# Mutating a minibinder against a glutaredoxin domain-containing protein

The starting design is a 74-residue minibinder that rests its first and third helices against a glutaredoxin domain-containing protein from Bacteroidota.

Target: MNKLTIPKFLLFFISTSMMAQIDVSINDSLVLSLPQADSLSDLMPVLFSNQGCGRCVTTENFLQTNGIDFIYLNLEMEENRTIMYQAATRQAGKSNISILYPVIIYKKEVYYGETPLLEFLESLKERIQLYETSRPN

Starting design: NPERRAIIKALVEFIEKRQRFLARAKRIPRRLFRALKRRLKSLKRAAKGAKDRRTLKRVFREFLKVHRTVERNQ

Predicted complex (target, then binder):
Amino acid sequence: MNKLTIPKFLLFFISTSMMAQIDVSINDSLVLSLPQADSLSDLMPVLFSNQGCGRCVTTENFLQTNGIDFIYLNLEMEENRTIMYQAATRQAGKSNISILYPVIIYKKEVYYGETPLLEFLESLKERIQLYETSRPN
Amino acid sequence: NPERRAIIKALVEFIEKRQRFLARAKRIPRRLFRALKRRLKSLKRAAKGAKDRRTLKRVFREFLKVHRTVERNQ
């Protein structure tokens, strides 16, 4: 039963740790209220995302590759779509708006139609990094 | 710090919701149930006592691991 325990265990241990973080984001059934999303957005970005969306996959990969912690809210959950619309309409100051996925809340600011996507993501990364280095304990 | 208190409140509410869900779960093996129960209690205590953002991020990451484990076993 003990087949090459050292190298095999090391490979499994390392691979499992790295992949576990990604797996949670994809299949998570986490639901927030809008006040919860606002509060947690001060800690890390809150991402409203759908696996069938190319911009969403790009955003998830960008955040993961750059080591940016984020909260994944699956848009397949109706509850998450509802709070996404509430957040975006609040940000826009009106209720008849166009939304381009993904939607992100960070420090209570709502980003619901950012183009070009990569330029937005780079600027978001810079803001997160700046904020994190400027915060006392 | 009002910002930190609001984050703690939101995180504690999550943990408490998961605690209530776990208390009603019927398909989780007994040994795993006890471990998850202890872990959630410990995470709630850590969230309530957190003094900095790094601790809150760590508690949230560990909470997500528990959340995943509960989801897989129901």

On binder helix 1, I7, A10 and F14 cover a patch containing target L30, L32, L40 and L43. Helix 3 adds hydrophobic contacts and salt bridges, from R53 and K57 to target E132 and from R61 to target D69.

All structures and effects here are computed, and none has been confirmed by experiment. Each candidate is built on and compared with the reference, the best design so far. Mutations are always in the binder, and target residues are labelled as such.

## 1. F14H

F14, on helix 1, lies against target L30, L32 and L40. With histidine here, the modelled interface is about as good as before. H14 keeps target L32 and hydrogen-bonds to target Q36, which may offset the lost packing. The reference stays.

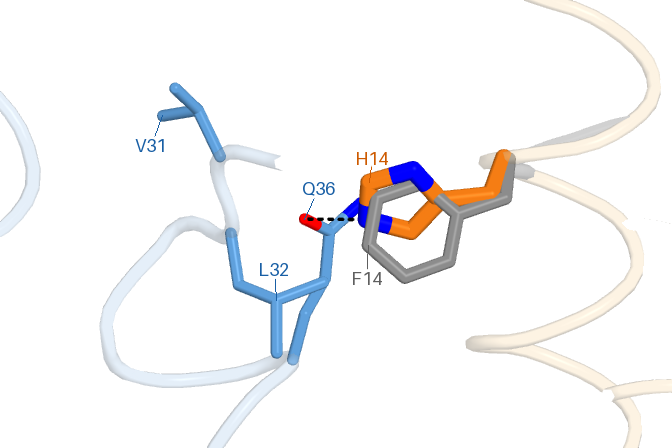
F14H, with the old side chain in gray, the new in orange, and target V31, L32 and Q36 in blue. Here and below, any dashes link polar atoms that lie close in one sampled model; some don't hold up in repeat predictions, and the text doesn't count them.

## 2. E3K+I7S

E3 sits against the like-charged target D42, hydrogen-bonds to target Y131 and pairs with target R135, while I7 contacts target D42 and L43. The predicted loss is large. The binder has no reliable placement, perhaps because serine cannot cover target L43, although the two mutations are not separated.

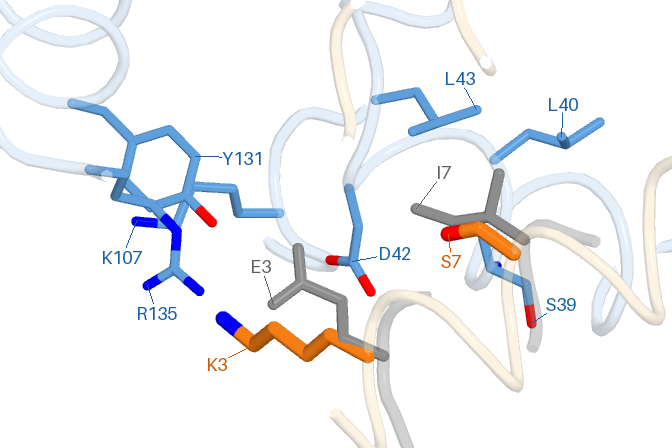
E3K+I7S near target D42, L43, Y131 and R135.

## 3. I7W+H67W

I7 rests on target D42 and L43; H67, on helix 3, hydrogen-bonds to target D28 and contacts target L30. The modelled interface deteriorates sharply. W7 adds contacts, but W67 only grazes target S29, and the binder shifts, costing E3 and A10 some interactions. Either ring may be too bulky.

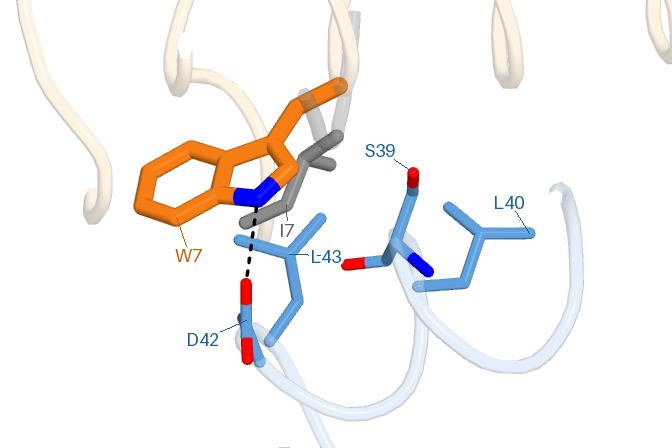
I7W among target S39, L40, D42 and L43.

## 4. E3Q+F60V

E3 touches target D42, Y131 and R135, and F60, on helix 3, meets target I71. The pair is computed to be favorable and becomes the reference. In a shifted pose, Q3 loses the salt bridge but keeps its other partners, while V60 reaches both target M44 and I71. Relief of repulsion from target D42, a better hydrophobic fit, or both could be responsible.

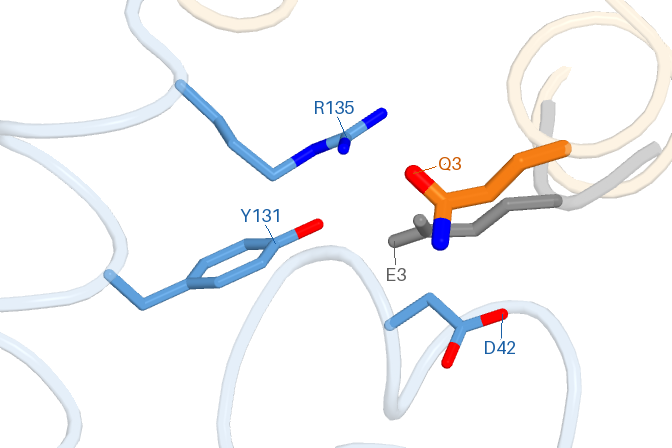
E3Q beside target D42, Y131 and R135.

## 5. F63R+N73F

On helix 3, F63 brushes target L30 and N73 has no lasting partner. The result is a predicted loss. Neither new residue engages the target steadily, but the binder moves: R68 reaches target D23, and E13 loses a hydrogen bond to target Q36. The effect is probably indirect.

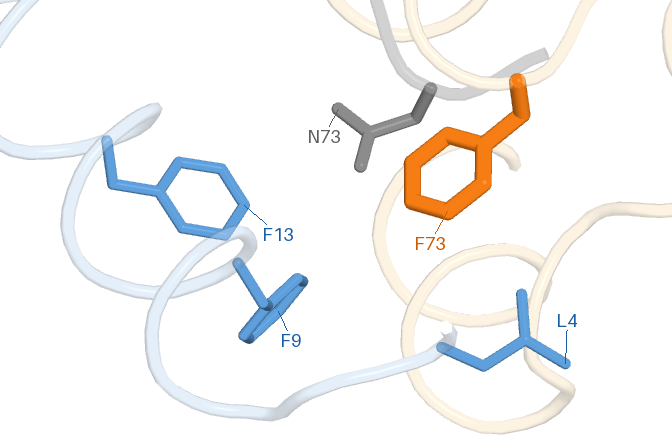
N73F with target L4, F9 and F13.

## 6. R61D+R72I

R61 forms a salt bridge with target loop residue D69, while R72 skims target D23. This candidate is computed to be strongly unfavorable. D61 puts a negative charge beside target D69, and I72 makes no stable contact. Turning attraction into repulsion is the likeliest cause.

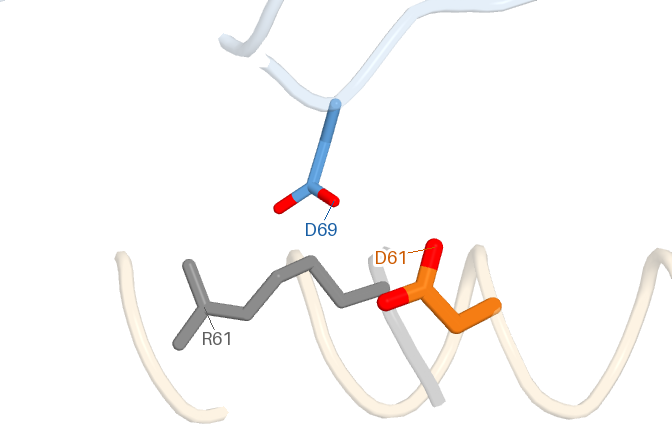
R61D and target D69.

## 7. E13Y+R61K

E13, on helix 1, hydrogen-bonds to target Q36, and R61 pairs with target D69. The modelled interface deteriorates. The pose shifts and K61 preserves the salt bridge, whereas Y13 merely leans on target Q36, so the missing hydrogen bond is a plausible cause.

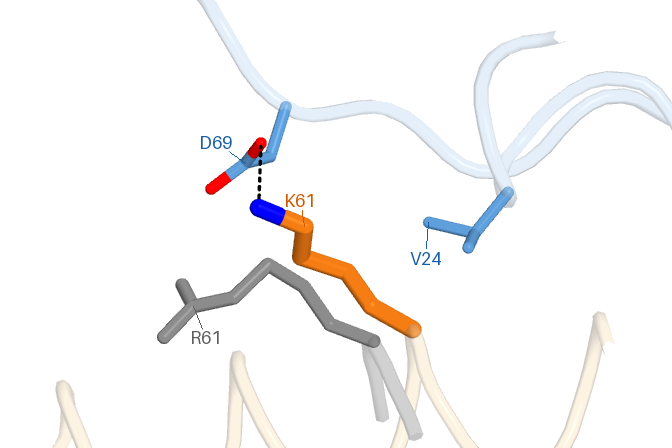
R61K with target V24 and D69.

## 8. E13L+L56E

E13 bonds to target Q36, and L56, on helix 3, covers target L43. Together the mutations give a predicted loss. L13 hardly reaches its partner, E56 sets a charge against the target leucine, and the shifted R53 loses its hydrogen bonds to the backbone of target D42 and L43. Either mutation could contribute.

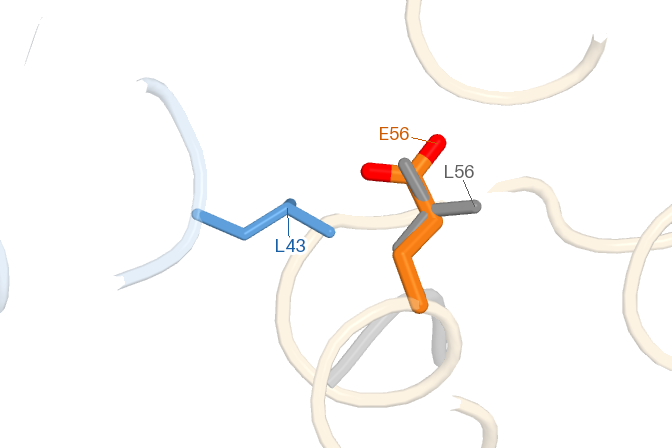
L56E against target L43.

## 9. K57L

K57 lies along target L43 and M44 and pairs with target E132. Leucine is computed to be unfavorable. Of those partners it keeps only L43, and V60 parts from target I71. A shorter, branched chain seems unable to span this surface.

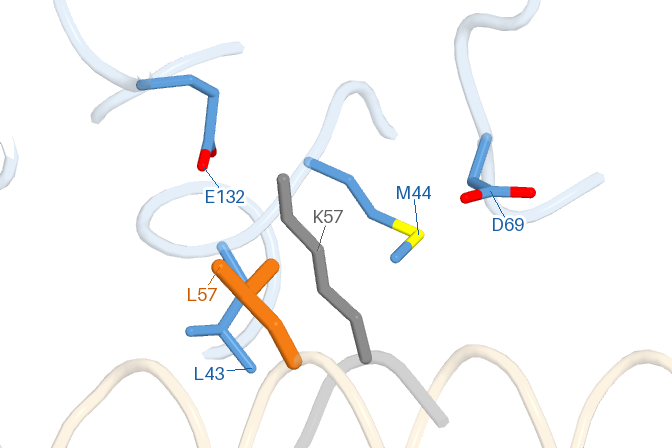
K57L with target L43, M44, D69 and E132.

## 10. R72Q

R72, near the end of helix 3, makes glancing contact with target D23. The mutation is computed to be roughly neutral and is not kept. Q72 has no steady partner, suggesting that this position contributes little.

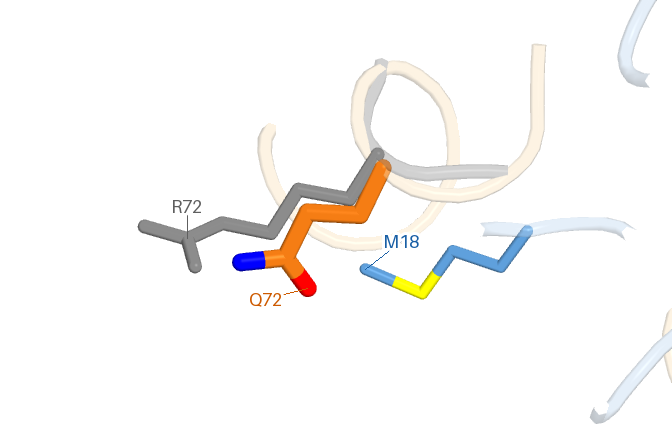
R72Q with target M18.

## 11. A6H+R61I

A6, on helix 1, grazes target S39, and R61 pairs with target D69. No clear gain or loss is predicted, so the reference stands. H6 remains peripheral, I61 rests on target D69, and a shift lets E71 bond to the backbone of target S29. The salt bridge appears dispensable in this setting.

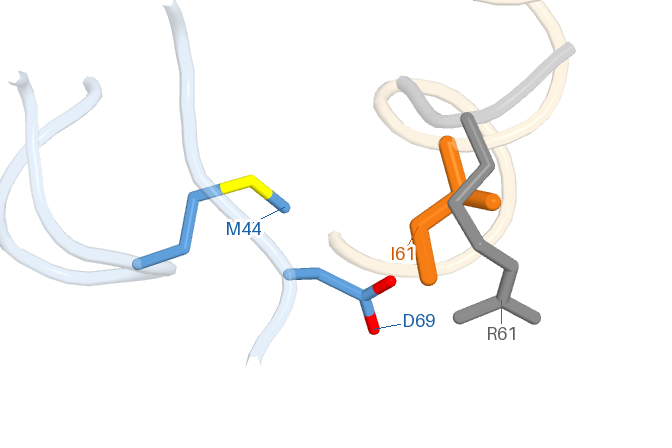
R61I near target M44 and D69.

## 12. K65R+E71R

On helix 3, K65 has no regular partner and E71 hydrogen-bonds to target S29. The modelled interface holds about level, and neither mutation is retained. The pose shifts and neither arginine settles on the target, which suggests that the lost bond matters little.

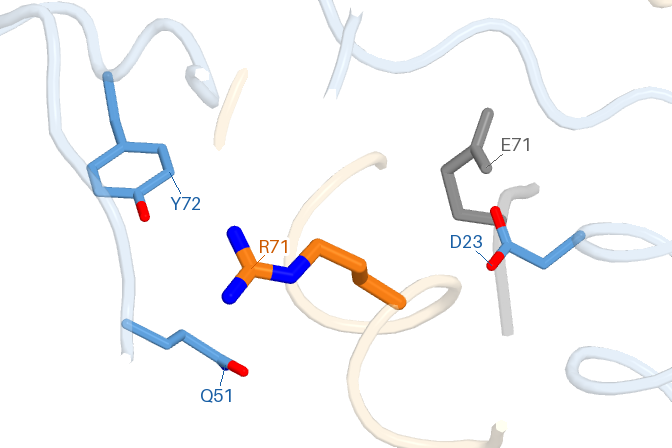
E71R with target D23, Q51 and Y72.

## 13. K57M

K57 contacts target L43, M44 and E132. Methionine is computed to be about equivalent, and lysine stays. M57 gives up the salt bridge but keeps target L43 and M44 and reaches target D69. Set beside K57L, this suggests that a long, flexible chain matters more than charge.

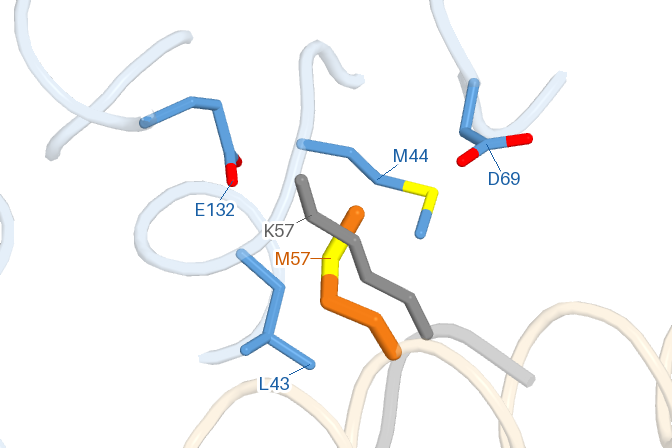
K57M with target L43, M44, D69 and E132.

## 14. E71Q

E71 bonds to S29 in a target loop. The predicted effect is negligible, leaving the reference unchanged. Q71 lies against target D28 instead, apparently an even trade.

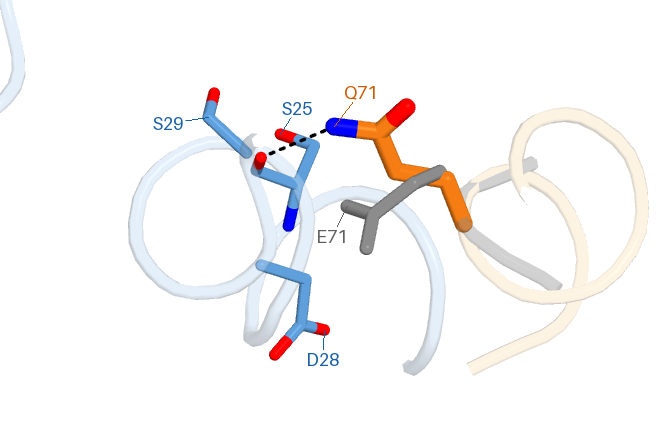
E71Q near target S25, D28 and S29.

## 15. F14Q

F14 covers target L30, L32 and L40. The modelled interface improves, and this candidate becomes the reference. Q14 contacts target L32 and Q36 and hydrogen-bonds to both target Q36 and the backbone of target V31. An amide can both donate and accept hydrogen bonds, and the backbone bond, which H14 lacks, may explain the predicted gain.

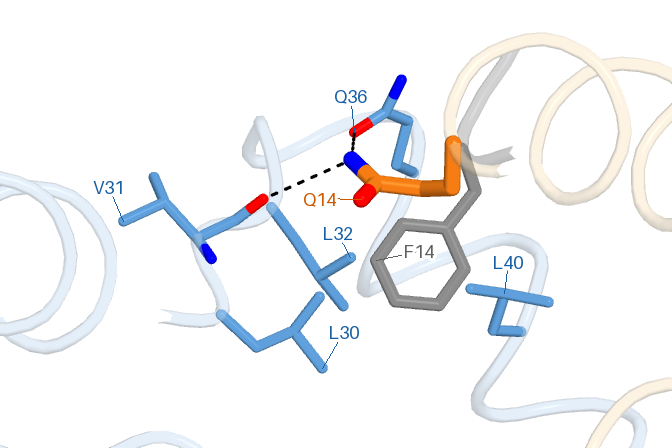
F14Q among target L30, V31, L32, Q36 and L40.

## 16. R4N+I7H

On helix 1, R4 just reaches target N137 and I7 sits on target L43. The pair is computed to be unfavorable. N4 has no stable contact and Q3 leaves target D42, although H7 adds hydrogen bonds to target D42 and the backbone of target S39. The contacts do not readily explain the result.

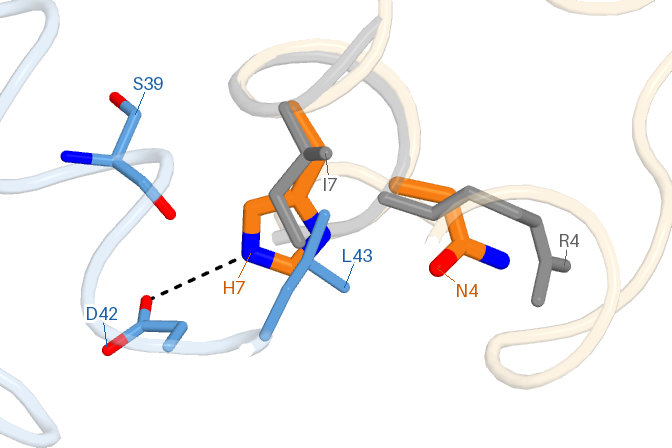
R4N+I7H with target S39, D42 and L43.

## 17. R61K+R72M

R61 pairs with target D69, while R72 now has no steady contact. The modelled interface neither improves nor deteriorates appreciably, and the reference stays. K61 keeps the salt bridge and M72 remains unengaged. This tolerance of lysine points toward E13Y as the liability in candidate 7.

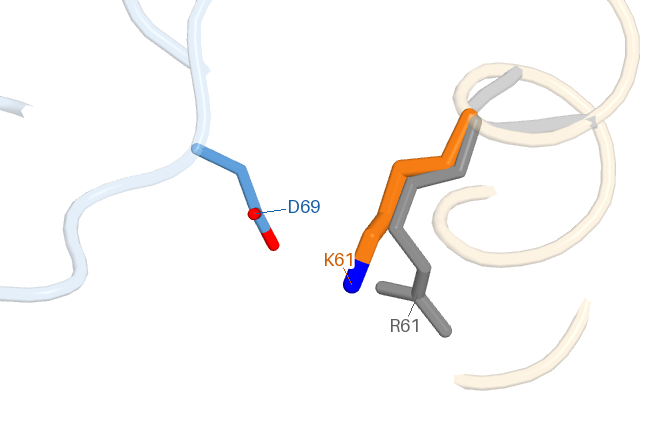
R61K beside target D69.

## 18. E71S

E71 hydrogen-bonds to target S29. Serine brings little predicted change and is not adopted. S71 bonds to the same residue, so neither length nor charge seems essential here.

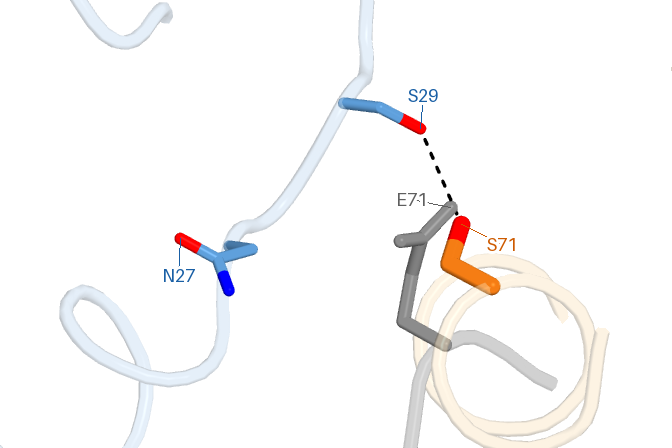
E71S near target N27 and S29.

## What the target asks of a binder

The best design is candidate 15, which carries E3Q+F14Q+F60V. Its interface is confidently modelled and represents a large predicted gain over the start.

Final design: NPQRRAIIKALVEQIEKRQRFLARAKRIPRRLFRALKRRLKSLKRAAKGAKDRRTLKRVVREFLKVHRTVERNQ

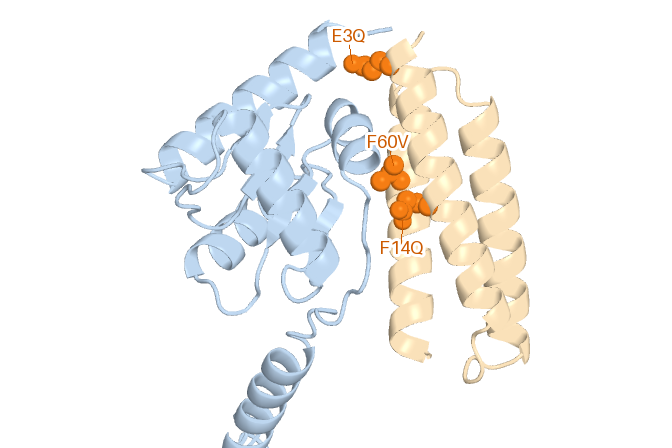
The final complex, with the target in pale blue, the binder in pale orange and the side chains of E3Q+F14Q+F60V as orange spheres.

The predictions favor a hydrophobic center, with I7 and L56 on target L43, A10 on target L40, and V60 on target M44 and I71. Position 57 is best served by a long, unbranched chain such as lysine or methionine.

Around that center, they favor well-placed polar groups, most clearly Q14 between target V31 and Q36. Neutral Q3 beside target D42 is supported only jointly with V60. The modelled interface also retains E13 at target Q36, H67 at target D28 and L30, and R53 at target E132 and the backbone of target D42 and L43. Position 61 accepts arginine, lysine or isoleucine, and positions 71 and 72 are permissive.

The predictions disfavor leucine at 57. On the less certain evidence of paired mutations, they also argue against acids at 56 or 61, tryptophan at 67, F63R+N73F, and the tested replacements of I7 and E13.